Designing a small helical binder for a Xenorhabdus bovienii antirestriction protein

The target, an antirestriction protein from Xenorhabdus bovienii, is modelled with this sequence: MTITATEVSYQTISVKCYEGELMKFFPKMFHEYYLKGESFFYQWMRGYCDNYDGGLWSFQQLSNGGYFAEAPPISGDLYHLRSPNGYEANLSPHWTGLTISLITLSFLSCDAYSDDDATTVLSNHLATQHLLLDEYLQQQGKDIYLPIRRLLD

The starting design, a 67-residue minibinder, has this one: MLSEEEKKRKRRELMQKIIKKLREAGDIIKELKKNPDDEEKRKKLRKELKEVMEEIKELVKELFALN

This is the structural model for those sequences.
């Protein structure tokens, strides 16, 4: 399906290193859930990658307002991920970090959901962050999008 | 539970259960958003969501205990 350039504004989502205070990154990504979010972030990474051994994550921000963390560099440049449903893929630290960020946001969004105004605002923020990362992922093409979706399936 | 291999296997099992339950929770939330004015349906869905999230919280406690 091809959409003409005169009818649709093409908006490429760019990524850059987060330039703010490092201690503010997870609060920007997860708001009130920042401590819980960081804890689950590492638990999901440990679960998907058997040889994850810690390291410094690099914080990223998207031009559409999304935040995610890129996994630490690894010898050979690829993490081997195995989803709980058995699908396996090799991903760069960048795509590994995006994958872990997506599952963490999905979990936190569900955990924060309530009809109460305060928790609705938090749940909506987390769901919006998930959407912004998913929009970035969808622009990367099938060769990147499909393996990540299968890992999360 | 003492060996690293047994911890890895249990962790993966718990994650699989949590991910399946998260899909259930997500589906319930989608239905809640589709039905803003049907209070009887929303009451049933909120009860279901609460039960699913309590199950997830128990599984997460088990996952954290492996570390």
């Amino acid at each position: 399906m091809t959409i003409t350039a005169t009818e649709v504004s093409y908006q490429t989502i760019s990524v850059k290193c987060y330039e703010g205070e490092l201690m503010k990154f997870f609060p920007k990504m997860f708001h009130e859930y920042y401590l819980k979010g960081e804890s689950f972030f590492y638990q999901w990474m440990r679960g998907y990658c058997d040889n994850y051994d810690g390291g410094l994550w690099s914080f990223q921000q998207l031009s559409n307002g999304g935040y995610f963390a890129e996994a630490p560099p690894i010898s050979g440049d690829l993490y081997h991920l195995r989803s709980p449903n058995g699908y396996e893929a090799n991903l760069s630290p960048h795509w590994t970090g995006l994958t872990i960020s997506l599952i963490t946001l999905s979990f936190l969004s569900c955990d924060a959901y309530s009809d109460d105004d305060a928790t609705t605002v938090l749940s909506n923020h987390l769901a919006t962050q998930h959407l912004l990362l998913d929009e970035y992922l969808q622009q990367q093409g099938k060769d990147i999008y499909l393996p990540i979706r299968r890992l999360l399936d | 539970m003492l060996s690293e291999e047994e911890k890895k296997r249990k962790r993966r099992e718990l994650m699989q259960k949590i991910i399946k339950k998260l899909r259930e929770a997500g589906d319930i939330i989608k239905e809640l958003k589709k039905n803003p004015d049907d209070e009887e349906k929303r009451k049933k869905l909120r009860k279901e969501l609460k039960e699913v999230m309590e199950e997830i919280k128990e599984l997460v406690k088990e996952l954290f205990a492996l570390n």

The site is largely helical and rich in aromatic side chains. On the target, F40, W44, Y48, F107, C110 and Y113 offer a mostly nonpolar surface, bordered by P84 and by polar groups such as Q43, R46, D115 and D153. The binder lays two helices across it, the first running from R11 to L32 along the interface and the second returning from R42 to F64. Both chains have an R46, so watch which is meant.

All structures and binding effects here come from prediction, and none from a laboratory test. Each variant is built on the best design so far, called the reference, and compared with it.

When I56E and L63A are introduced into the starting design, predicted binding is greatly weakened. In the reference, I56 rests against target F107 and L63 only grazes target Q43. The variant cannot be placed reliably, so its new contacts are unknown. A carboxylate beside a phenyl ring is plausibly costly, since it gives up water without finding a partner, but the two replacements cannot be separated.

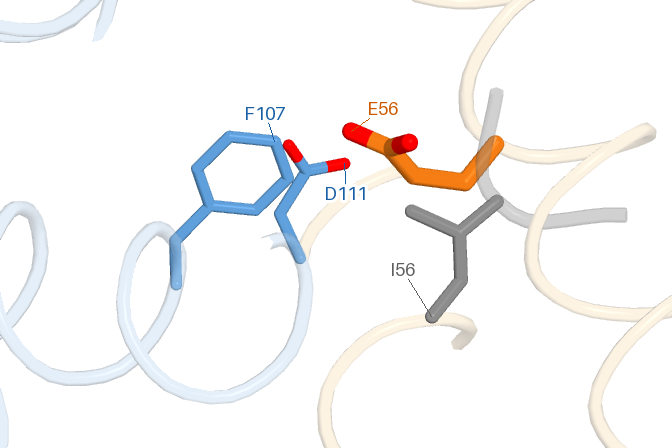
I56E is shown with target F107 and D111, with the old side chain gray, the new one orange and target residues blue. Only one of the repeated predictions is pictured each time, with dashes for its possible hydrogen bonds; the description keeps to bonds found in a majority of the models.

Introduced together, K57L and F64V give a lower predicted affinity. K57 has only a marginal contact with target D111, whereas F64 lies against target F40 and Q43. No dependable bound structure emerges. Valine may be too short to cover what the ring covers, though losing the lysine could also matter.

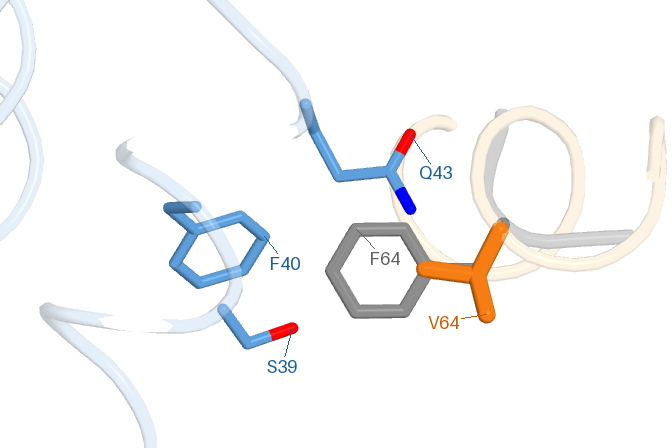
F64V is shown with target S39, F40 and Q43.

Next come A25V and L63V, and the computed verdict is a large loss. A25 sits against target C110, where a branched side chain may not fit, and L63 is at the fringe by target Q43. With no trustworthy arrangement to inspect, crowding is only a guess.

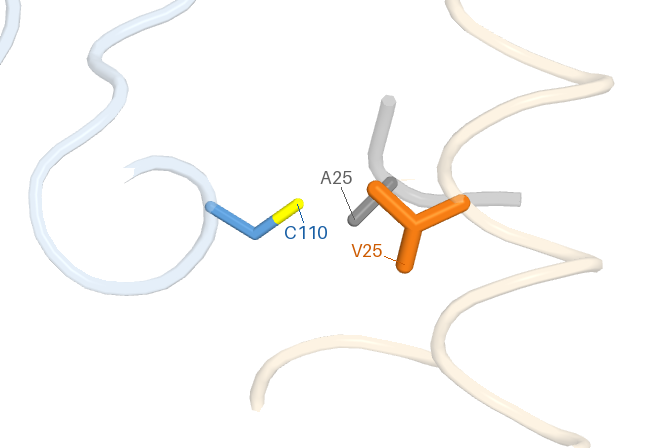
A25V is shown with target C110.

As far as predicted binding goes, the pair M15F and L22V is detrimental. M15 nestles among target W44, G47, Y48 and P84, while L22 meets target F107 and C110. The variant's position is uncertain. A rigid ring may not follow the contour that methionine does, and valine may fall short of leucine's partners.

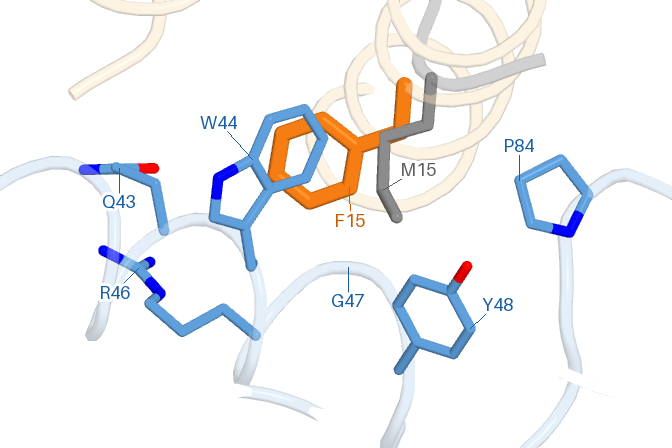
M15F is shown with target Q43, W44, R46, G47, Y48 and P84.

With I19R and L49Y, engagement with the target is expected to fade. I19 leans on target P84 and L49 on target Y113, both nonpolar contacts. One replacement brings a charge and the other a bulky ring with a hydroxyl. Either could be disruptive, and the model settles on no clear complex to tell us which.

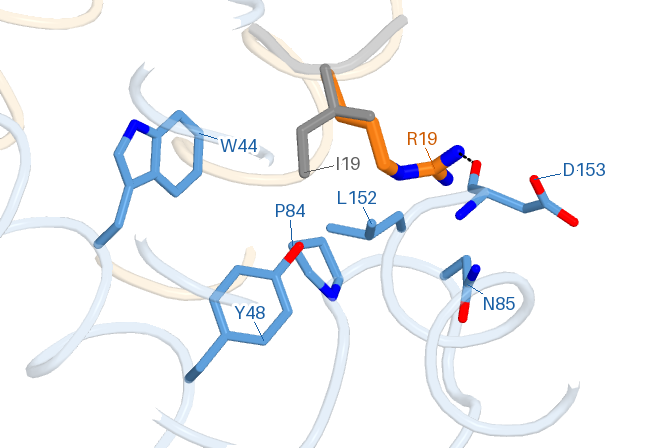
I19R is shown with target W44, Y48, P84, N85, L152 and D153.

Placing R11K and I29N in the binder sharply weakens modelled binding. R11 lies along target R46 and G47, and I29 covers target C110 and Y113. Again the docking is unresolved. Lysine keeps the charge, while asparagine puts a polar amide on a greasy patch, so I29N is the likelier culprit on chemistry alone.

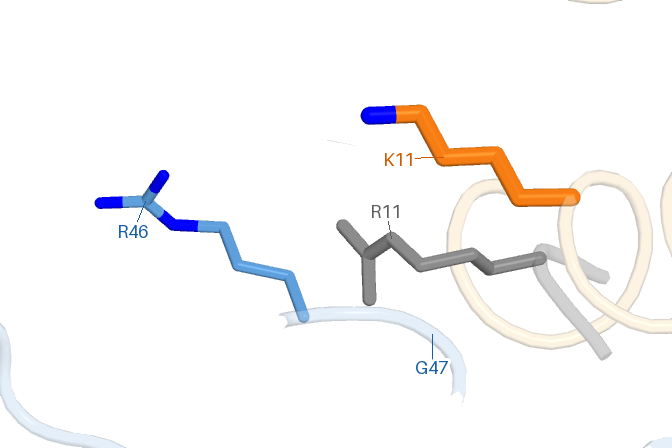
R11K is shown with target R46 and G47.

When I19M and N67D enter the starting design, predicted binding is greatly improved. Isoleucine at 19 reaches only target P84, but the longer, flexible methionine also reaches W44 and L152. At the binder's C-terminus, N67 hydrogen-bonds to target Q43 and R46; aspartate keeps the bond to Q43 and forms a salt bridge with that arginine. Binder L63 also gains target W44, while V60 loses F40. Better burial and charge pairing could both contribute, and this variant becomes the reference.

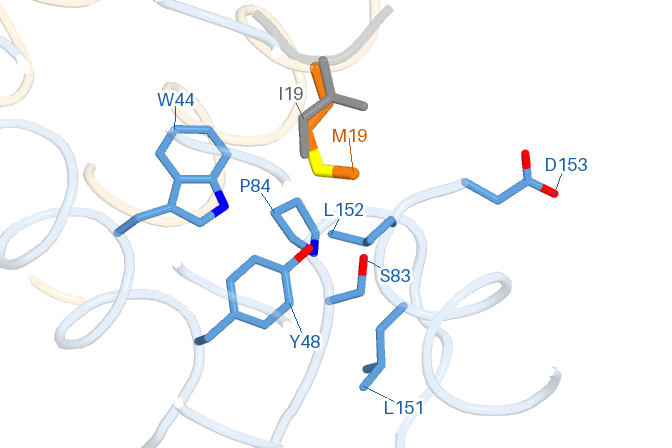
I19M is shown with target W44, Y48, S83, P84, L151, L152 and D153.

Added to this reference, R11L and K33R lower the computed affinity. Leucine keeps the packing against target R46 and G47 and removes a positive charge from beside that arginine, which looks helpful. Neither lysine nor arginine at 33 holds a steady contact, and binder K8 gains a hydrogen bond to the backbone of target C49. The contacts do not explain this loss.

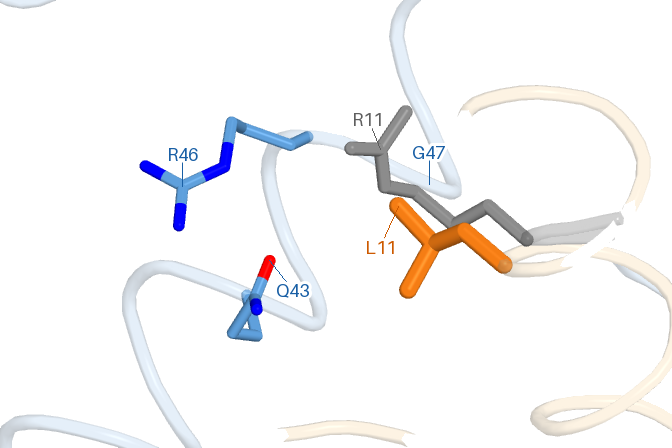
R11L is shown with target Q43, R46 and G47.

R11W is tried alone, and the predicted verdict is a loss. Tryptophan keeps target G47 but trades target R46 for Y48. Although binder V60 regains target F40, I18 and M19 both lose W44, and M15 loses G47. The big ring appears to win its own contact at the expense of its neighbours along the first helix.

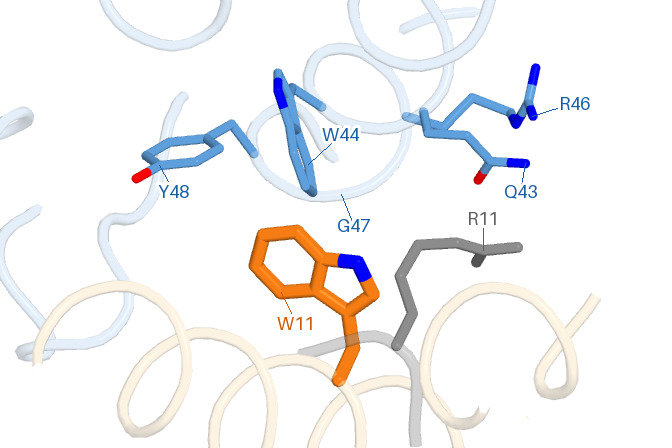
R11W is shown with target Q43, W44, R46, G47 and Y48.

For predicted binding, V60F is highly beneficial. Valine touches only target F107, and phenylalanine instead spans F40, Q43 and W44. Binder M19 exchanges target L152 for I103, L22 gains W44 and M53 gains F107, while R11 moves off G47 and away from the target's R46 charge. As the sole replacement, V60F earns the credit, probably by filling space among the aromatic rings that valine leaves open. It joins I19M and N67D in the reference.

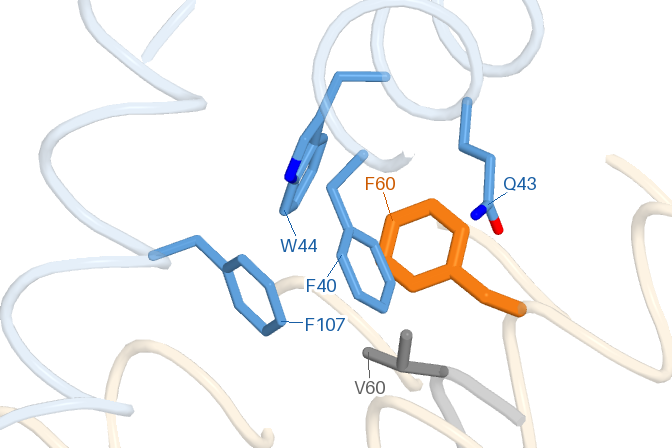
V60F is shown with target F40, Q43, W44 and F107.

The engagement of the Q16F and M19H variant is expected to fall steeply. Q16 lies against target P84 and hydrogen-bonds to its backbone; phenylalanine cannot make that bond and hardly reaches the proline. Histidine at 19 keeps P84 but gives up target W44 and I103, turning to D153 and bonding to its backbone. That polar contact seems poor payment for the lost packing and the lost bond at 16.

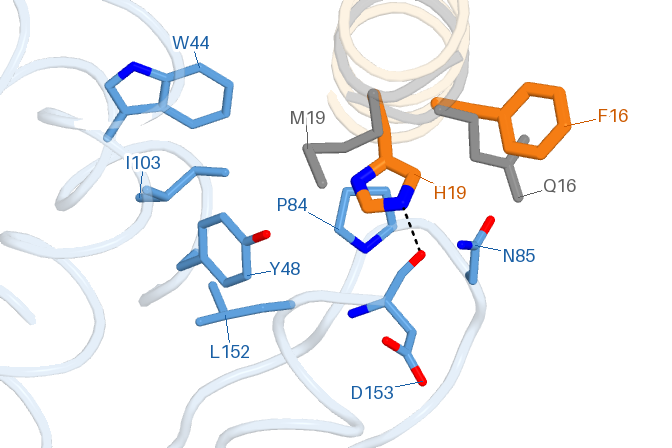
M19H and Q16F are shown with target W44, Y48, P84, N85, I103, L152 and D153.

G26A and I56V in the binder weaken modelled binding severely. Glycine at 26 skims target C110, alanine makes no lasting contact, and valine at 56 still meets target F107. The larger changes are indirect: binder L22 and A25 both lose C110, and F64 loses target R46, while K8 picks up D50. These small replacements may shift how the helices sit, though which is responsible is unclear.

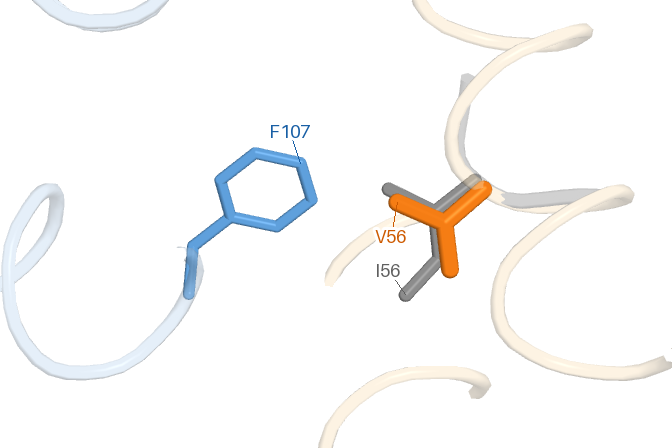
I56V is shown with target F107.

When R12Y is introduced, predicted binding is essentially unchanged. Arginine lies against target R82 despite their like charges. Tyrosine keeps that packing without the repulsion, adds target P84 and hydrogen-bonds to the backbone of P84 and G86. Extra contacts at this loop may merely replace those made by water. The reference keeps R12.

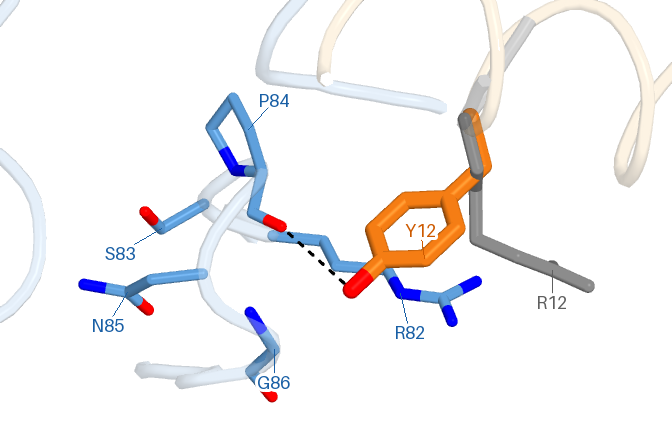
R12Y is shown with target R82, S83, P84, N85 and G86.

On its own, L49F reduces the computed affinity. Leucine touches target Y113 and S114, and phenylalanine retains only Y113. Binder M15 loses target Y48 and M53 loses F107. In return, F60 gains F107, F64 gains F40 and K57 moves away from target K36, yet the balance is unfavourable. A ring at 49 may force the binder to reseat, which would also fit the earlier variant containing L49Y.

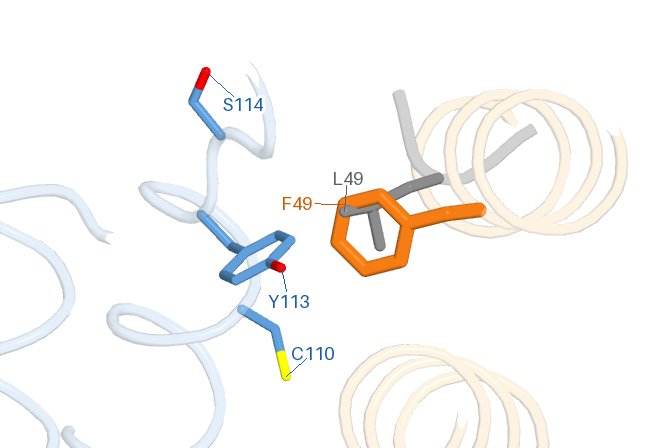
L49F is shown with target C110, Y113 and S114.

For L22F with L49Y, the predicted verdict is a large loss. Phenylalanine at 22 keeps target F107 and C110 and adds I103 and S106, but leaves W44. Tyrosine at 49 keeps target Y113 and bonds to the C110 backbone, but leaves S114. As with L49F, binder M15 loses Y48, M53 loses F107 and F60 gains it; A25 also loses C110. The repetition points to the ring at 49 as part of the trouble, with L22F possibly adding to it.

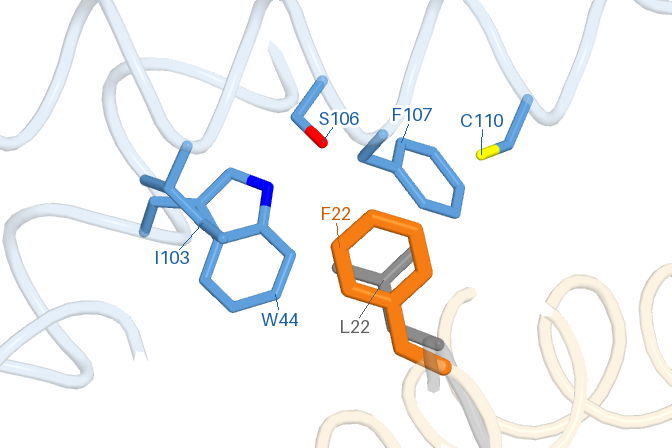
L22F is shown with target W44, I103, S106, F107 and C110.

As far as modelled binding goes, G26Q with L32I is beneficial. Glutamine brushes target S106 as well as the C110 that glycine skims, and isoleucine keeps leucine's contact with target Y113. On the second helix, binder R46 now lies against Y113 and K50 against target S114. The direct changes explain little, so the gain may come from better seating. Replacing glycine can also steady a helix, but the loss with G26A and I56V cautions against assuming that suffices. Both replacements enter the reference.

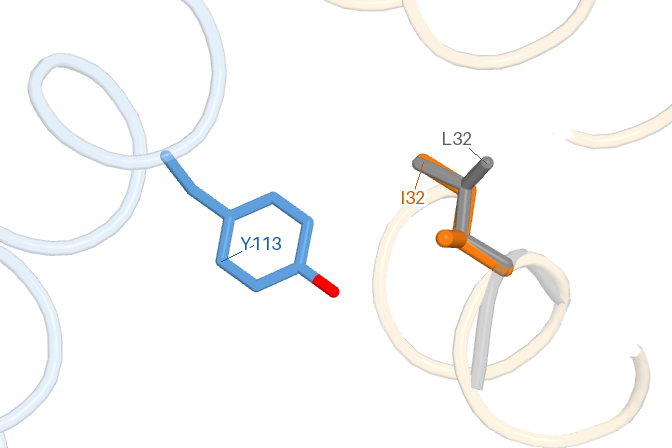
L32I is shown with target Y113.

With K21L and E54D, engagement is expected to remain about steady. Neither position holds a persistent target contact before or after, and the only addition is binder M53 touching target S114. Side chains outside the interface probably have little influence here, and the reference stands.

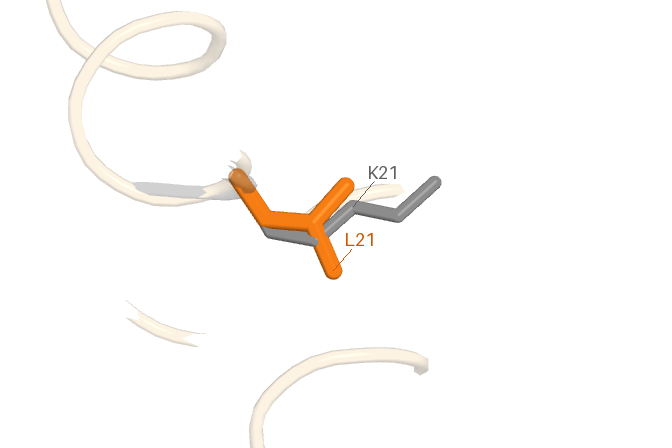
K21L is shown with no target residue near enough to be drawn.

R23K and E24K in the binder leave predicted binding much as it is. Arginine at 23 hydrogen-bonds to the backbone of target D153, whereas lysine bonds to the backbone of L152 and rests on D153. Position 24 stays out of contact. Binder Q26 gains a bond to target S106 and M53 touches S114, without evident benefit. Either long, positive side chain seems to suit the target's C-terminus, and the reference is retained.

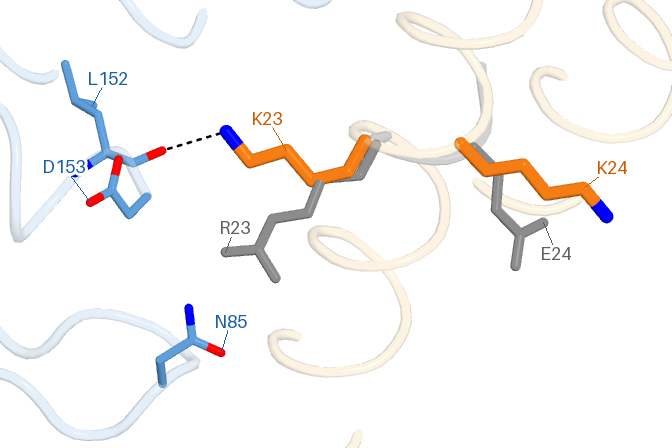
R23K and E24K are shown with target N85, L152 and D153.

The best design therefore carries I19M, G26Q, L32I, V60F and N67D. It is predicted to bind far better than the start, with a confidently modelled interface.

Its sequence is: MLSEEEKKRKRRELMQKIMKKLREAQDIIKEIKKNPDDEEKRKKLRKELKEVMEEIKELFKELFALD

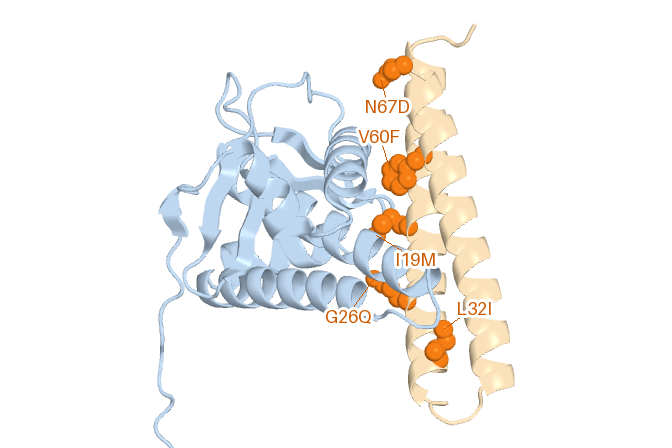
The whole final complex is shown with the target pale blue, the binder pale orange and the side chains that differ from the start as orange spheres.

The predictions favor a continuous nonpolar face with each side chain sized to its place. The clearest preference is phenylalanine at binder 60, against target F40, Q43 and W44. Flexible methionines at 15 and 19, with I18 and L22, surround target W44. A25 and I29 cover target C110, aliphatic residues at 29, 32 and 49 meet Y113, and M53 and I56 lie on F107. Many of these positions were changed only in pairs or not at all, so their individual preferences are less certain.

Around that face, the predictions favor polar partners: glutamine at 16 for the target's P84 backbone, arginine or lysine at 23 for its C-terminus, and aspartate at 67 for its R46. Binder R46, K50 and K57 pair with target D117, D115 and D111, respectively, and glutamine at 26 is favored together with isoleucine at 32. The predictions disfavor tryptophan at 11 and rings at 49. More tentatively, they disfavor charged or polar side chains at 19, 29 and 56, and shorter ones at 22, 56 and 64. A new contact is not enough by itself, and the favored replacements tend to preserve the packing around W44, F107 and C110 on the target.